Target, the protein IsiD from Cyanophyceae: MTASITPERLAAFDEAMAAELARRLEEDDYPSPFDGLTDWHLMRALAIHRPELARPYVHLVDQEPFDED

Starting binder, a 124-residue nanobody (VHH): QVQLQESGGGLVQAGGSLRLSCAASGRTDRTRAMGWFRQAPGKEREFVAAIKWKRGSTYDADSVKGRFAISRDNAKNTVYLQMNSLKPEDTAVYYCAALFGYYFSTSESAWAYWGQGTQVTVSS

Here is the predicted structure of the unmutated complex.
Amino acid sequence: MTASITPERLAAFDEAMAAELARRLEEDDYPSPFDGLTDWHLMRALAIHRPELARPYVHLVDQEPFDED
Amino acid sequence: QVQLQESGGGLVQAGGSLRLSCAASGRTDRTRAMGWFRQAPGKEREFVAAIKWKRGSTYDADSVKGRFAISRDNAKNTVYLQMNSLKPEDTAVYYCAALFGYYFSTSESAWAYWGQGTQVTVSS
Repeated sequence: MTASITPERLAAFDEAMAAELARRLEEDDYPSPFDGLTDWHLMRALAIHRPELARPYVHLVDQEPFDED
Repeated sequence: QVQLQESGGGLVQAGGSLRLSCAASGRTDRTRAMGWFRQAPGKEREFVAAIKWKRGSTYDADSVKGRFAISRDNAKNTVYLQMNSLKPEDTAVYYCAALFGYYFSTSESAWAYWGQGTQVTVSS
């Protein structure tokens, strides 16, 4: 993870930022398969801590992470 | 549900090549990546290679990097594994798998659907 997911970072999100995050995840707009994980974790944190903002996008983070290596 | 059918396995001499195919059918609209795992006798199933379905980015395990190449044909809902410079250590049952979620992982527990496997045997 390149940056921490903090309460301050989550509080700074608005509807446009959440929509762009969702667009990148939905479209797989990343150079490699692992590059999207930071965005996945950020959307997951929004779903937990800012559910009103993440509600349209919860389908992108429905599954628990399985990478335990 | 998604059904996966592997083909292209067989016996080949060391240094040789094979191309595996995996055809996907059924409800494939939720598939986010396709990939290959393999299992040698007495070993755990291990990740080999994956390709993201929408943008086609790939990731290869270190043990096969530079020798194997994963590719896809979206019109046929098919992925391929080109295996070059084969070694006896590559002998295994090769499994095609499909990943539904947006969390990419090389852990087998993350992959929702599996084929029945195709045997690849590399003789010395």

The site on IsiD combined an acidic stretch from E26 to D29, hydrophobic residues including P33, F34, L37, W40 and L60, and the acidic C-terminal tail. The starting nanobody met it through CDR2 and CDR3. Numbering runs sequentially along each chain and follows no antibody scheme.

All structures and effects described here were predicted by computation, and none was measured. Each round mutated the baseline, the best design up to that point.

## Round 1: R55Y

The binder's R55, in CDR2, formed a salt bridge with target D29, packed against D28 and hydrogen-bonded to the E27 backbone, though it lay near the like-charged R23. R55Y was predicted to harm binding. No reliable pose emerged, but losing a positive charge beside acidic residues was a plausible cause.

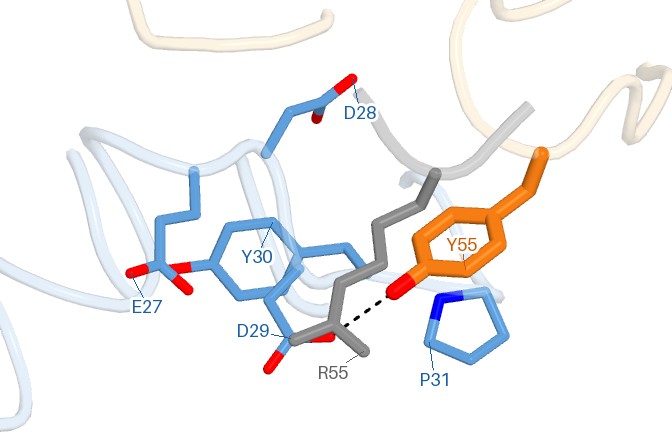
R55Y is shown near target E27, D28 and D29, with the old side chain gray, the new one orange and target residues blue. Only one of the repeated predictions is pictured each time, with dashes for its possible hydrogen bonds; only those that persist from model to model count as bonds in the text.

## Round 2: Y102R

Y102, in CDR3, rested on target L25, E26 and L60 and hydrogen-bonded to E26. Versus the baseline, Y102R was expected to bind far worse. Its placement was uncertain; arginine probably could not replace the ring against the leucines.

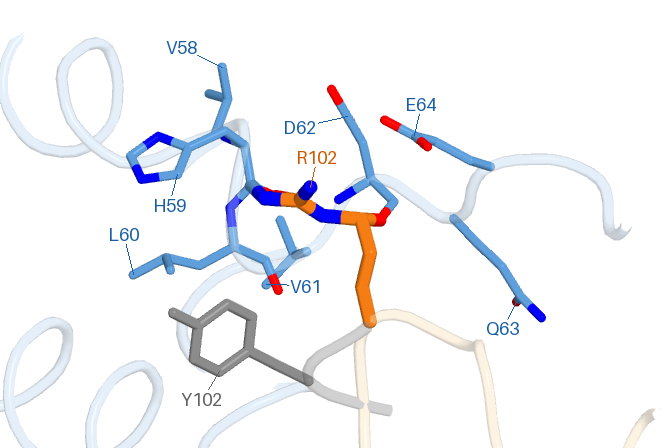
Y102R is shown with target residues V58 to E64.

## Round 3: S57G, F100K, S109E

S57, in CDR2, touched target S32 and P33, while F100 and S109 in CDR3 had no consistent partners. With S57G, F100K and S109E, the modelled hold on the target loosened sharply. The complex could not be placed with confidence, and no single mutation could be blamed.

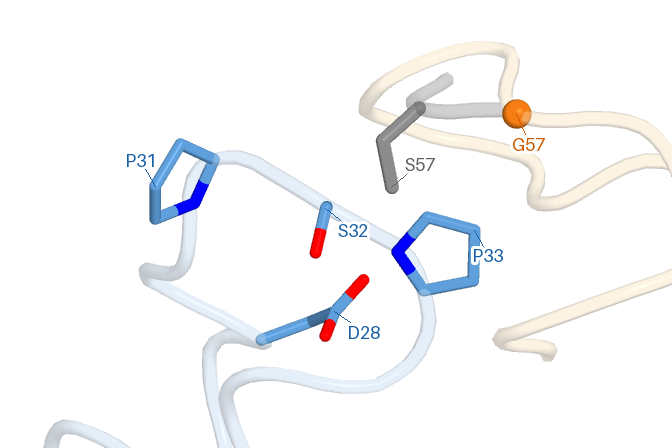
S57G is shown near target P31, S32 and P33.

## Round 4: Y103W

Y103, in CDR3, lay against target L37, W40 and H41. Y103W gave a large loss of predicted affinity. There was no dependable pose, though the bigger ring may have crowded this helical surface.

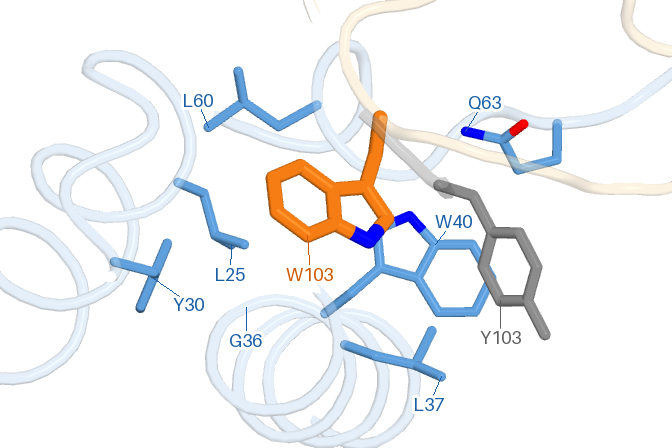
Y103W is shown among target L25, L37, W40 and L60.

## Round 5: Y103I

The same tyrosine, on target L37, W40 and H41, became isoleucine. All told, the Y103I variant was computed to bind more weakly. Its pose was also unresolved. Together, the two substitutions suggested that tyrosine's size and flat shape mattered beyond hydrophobicity alone.

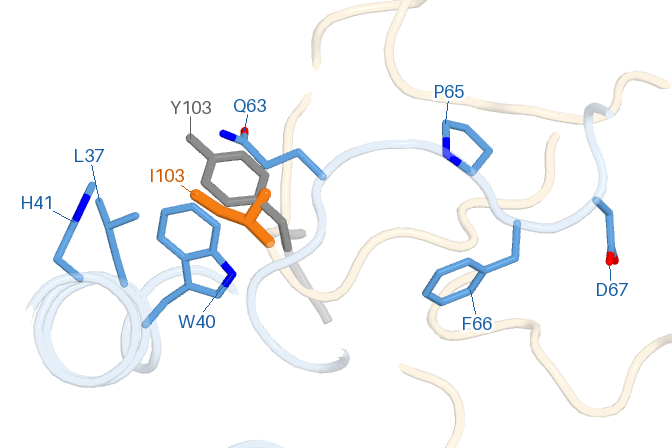
Y103I is shown with target L37, W40, H41 and F66.

## Round 6: F104L

F104, in CDR3, packed against target P33 and F34. For predicted binding, F104L was very harmful. No trustworthy pose was found, but aromatic rings pair well with proline and phenylalanine, and leucine probably made a poor substitute.

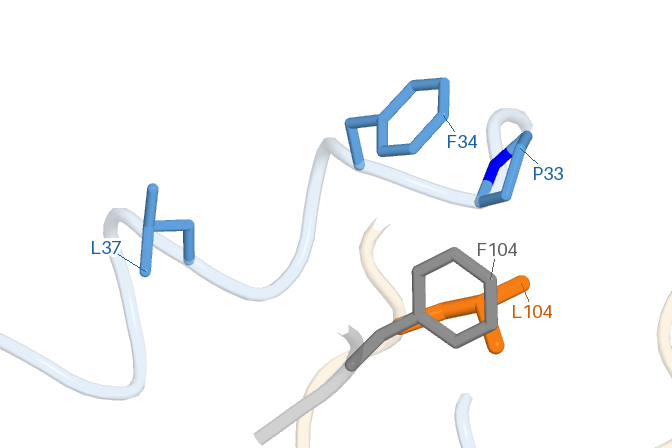
F104L is shown beside target P33, F34 and L37.

## Round 7: K54Y

K54, in CDR2, leaned on target E27 and formed a salt bridge with it. Against the baseline, K54Y bound far worse in the prediction. The new contacts could not be determined; the missing charge pair was the likeliest explanation.

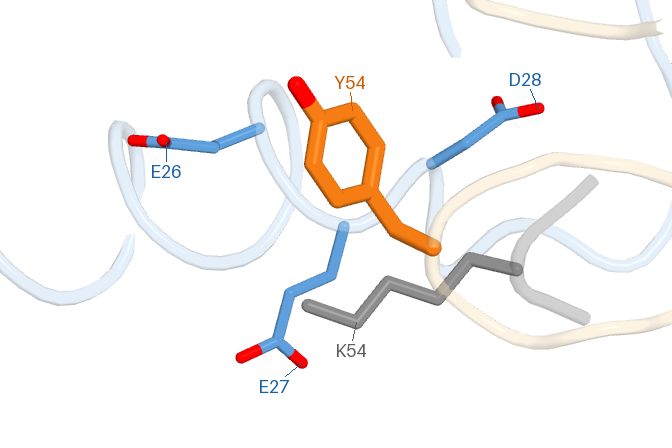
K54Y is shown near target E26, E27 and D28.

## Round 8: G101R

G101, in CDR3, only grazed target Q63. With G101R, the predicted hold tightened, and this variant became the baseline. The arginine packed against Q63 and hydrogen-bonded to its backbone, while the binder's R32 gained hydrogen bonds to the backbone of target L25 and E26. Some packing by the binder's K52, S57 and Y102 was lost. Having a side chain to reach Q63 probably helped.

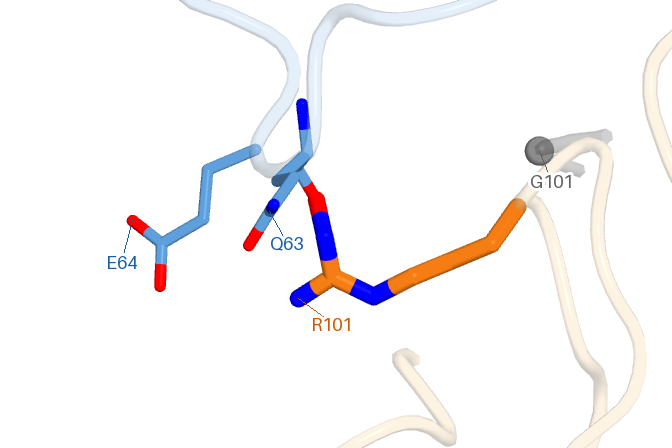
G101R is shown beside target Q63 and E64.

## Round 9: S57L

The binder's S57 now touched target P33. S57L brought a gain in predicted affinity and was carried forward. Leucine settled against target S32, and the binder's K52 gained a hydrogen bond to the P33 backbone, although R55 stopped packing on target D28. The larger side chain may have seated CDR2 better.

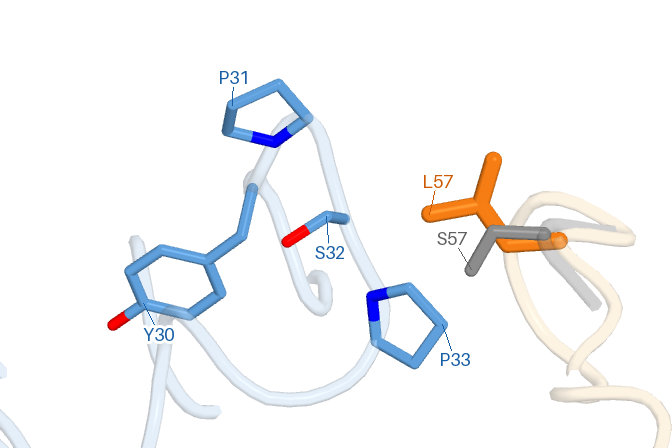
S57L is shown along target Y30 to P33.

## Round 10: R27A, R32Y, L57F

In CDR1, R27 had no regular contact and R32 hydrogen-bonded to the backbone of target L25 and E26; in CDR2, L57 touched target S32. Overall, the variant with R27A, R32Y and L57F was predicted to bind much more weakly. No convincing pose resulted. Losing R32's hydrogen bonds may have contributed, but the effects could not be separated.

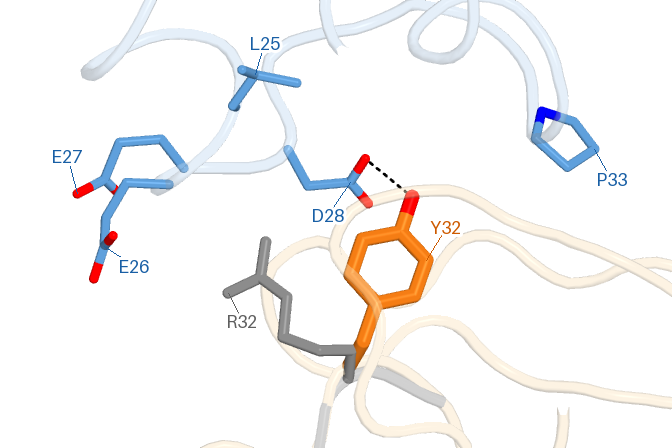
R32Y is shown near target L25 to D28.

## Round 11: D29S, R101L, S105T

The binder's D29, in CDR1, had no stable contact. In CDR3, R101 packed against target Q63 and S105 brushed F34. Together, D29S, R101L and S105T benefited predicted binding, and all entered the baseline.

L101 reached target P65 as well as Q63, while S29 and T105 made no new contacts. The binder's Q1 and R27 engaged target D67, and R55 packed on target D29. Broader packing or less negative charge facing an acidic target could have helped, but no mutation was isolated.

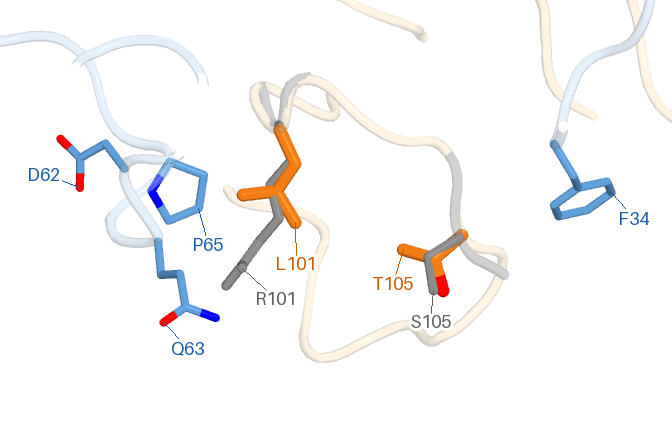
R101L and S105T are shown with target F34, Q63 and P65.

## Round 12: L57Y

The binder's L57 rested on target S32. Relative to the baseline, L57Y was expected to bind worse. Tyrosine lay against target Y30 and P31 instead, and the binder's K52 lost its packing and hydrogen bond with P33. The ring seemed to gain its contacts at a neighbor's expense.

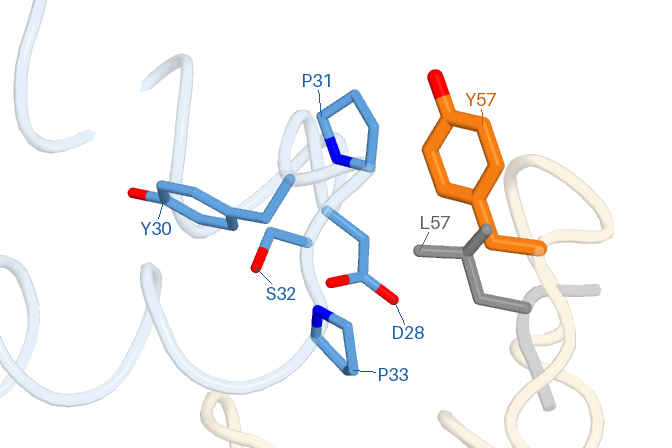
L57Y is shown along target Y30 to P33.

## Round 13: L101I

L101 spanned target Q63 and P65. With L101I, the computed hold was essentially unchanged, and leucine stayed. Isoleucine kept only Q63, and the binder's Q1 and F100 lost contacts with target D67 and F66, respectively. Reaching P65 from this position therefore appeared optional.

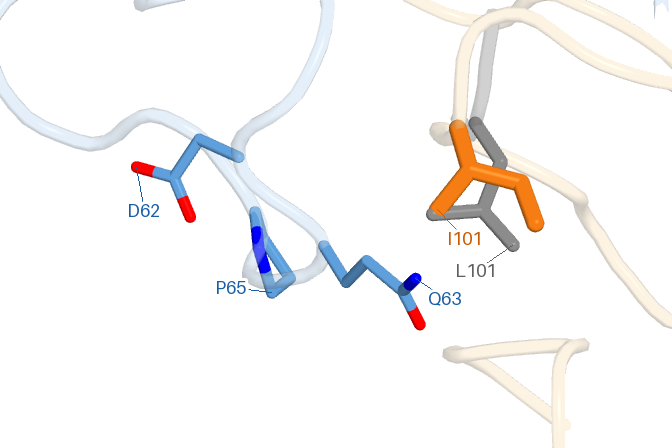
L101I is shown near target D62, Q63 and P65.

## Round 14: R32N, R55Y, F100S

The binder's R32 hydrogen-bonded to the backbone of target L25 and E26. R55 bridged to target D29 and bonded to the D28 and Y30 backbone, and F100 by now covered target P65, F66 and D67. Combining R32N, R55Y and F100S caused a large drop in predicted affinity. All three replacements barely reached the target, and the binder's Q1, R27 and K52 also lost contacts. The damage may have been shared, although R55Y alone had hurt in round 1.

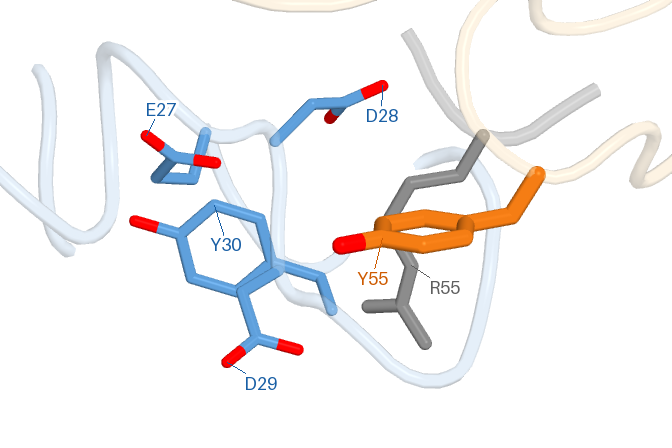
R55Y is shown beside target E27 to Y30.

## Round 15: L57S

L57, on target S32, reverted to serine. On balance, the L57S variant was modelled as binding more weakly. Serine returned to target P33 and R55 regained packing on target D28, but K52's hydrogen bond to P33 and F100's contact with target F66 disappeared. That hydrogen bond accompanied leucine but neither serine nor tyrosine, suggesting that an intermediate size suited this position.

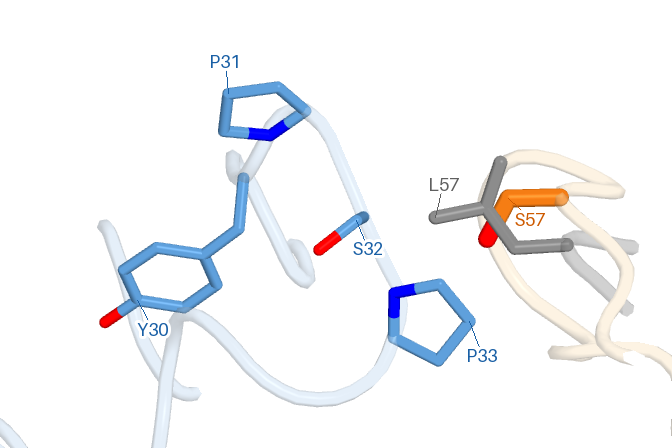
L57S is shown with target P31, S32 and P33.

## Round 16: F104L

F104, still on target P33 and F34, was changed to leucine in the newer baseline. F104L was again highly detrimental to predicted binding. Leucine kept both partners, and the binder's R55 and T106 gained packing, but Q1 and R27 left target D67 and R32 lost its bond to the L25 backbone. Touching the same residues was apparently not enough without the aromatic ring.

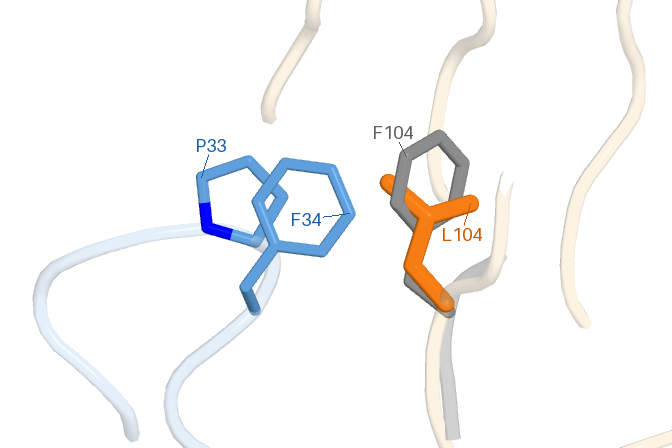
F104L is shown against target P33 and F34.

## Round 17: Y113K

Y113, in CDR3, packed against target F66 and hydrogen-bonded to the D67 backbone. Compared with the baseline, Y113K was predicted to bind about equally well, and it was not adopted. Lysine only skimmed F66, and the binder's Q1 and R27 lost target D67. Either these contacts added little, or positive charge near the acidic tail compensated.

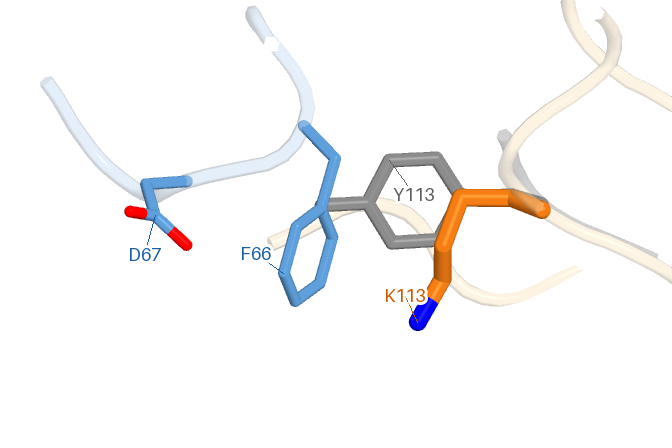
Y113K is shown near target F66 and D67.

## Round 18: F100G

F100 lay across target P65, F66 and D67. With F100G, the predicted hold loosened greatly. Glycine made no lasting contact, and the binder's Q1, R27 and L101 lost contacts with the tail, while T106 gained one with target F34. The ring probably anchored the tail, though glycine may also have made CDR3 too flexible.

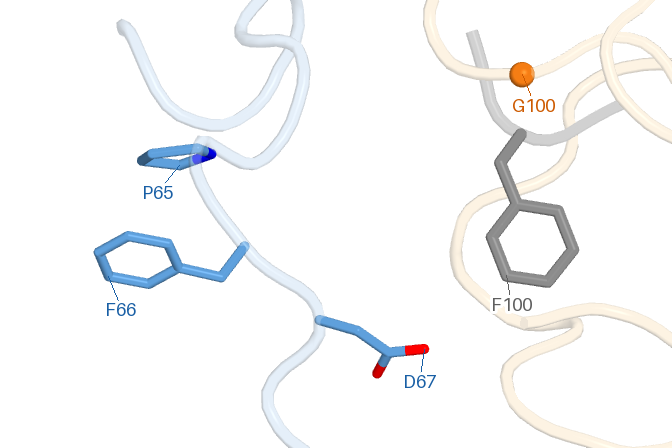
F100G is shown beside target P65, F66 and D67.

## What the predictions favored

The best design came from round 11 and differed from the start by D29S, S57L, G101L and S105T. It was predicted to bind far better than the starting nanobody, with a confidently modelled interface.

Final sequence: QVQLQESGGGLVQAGGSLRLSCAASGRTSRTRAMGWFRQAPGKEREFVAAIKWKRGLTYDADSVKGRFAISRDNAKNTVYLQMNSLKPEDTAVYYCAALFLYYFTTSESAWAYWGQGTQVTVSS

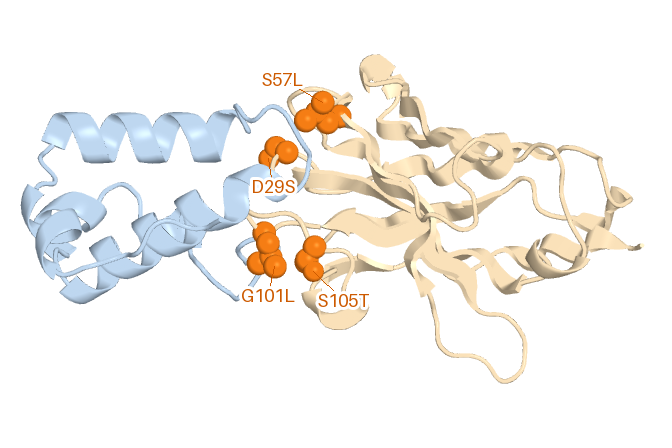
The final complex is shown with the target pale blue, the binder pale orange and the side chains that differ from the start as orange spheres.

The predictions favored aromatic CDR3 residues on the hydrophobic surfaces: F104 on target P33 and F34, Y103 on L37 and W40, Y102 beside E26 and L60, and F100 on P65 to D67. They also favored positive side chains along the acidic stretch, with K54 paired to target E27 and R55 to target D29. The binder's K52 paired with target D28, R32 bonded to the target backbone and Y59 lay on P33 and F34, but none of these was mutated alone.

Leucine was preferred at binder position 57, and leucine or isoleucine served at 101, against target Q63. Position 113 tolerated lysine. The changes to avoid were removing the rings at 100, 102, 103 or 104, enlarging 103 to tryptophan, putting serine or tyrosine at 57, and trading the positive charges at 54 or 55 for tyrosine.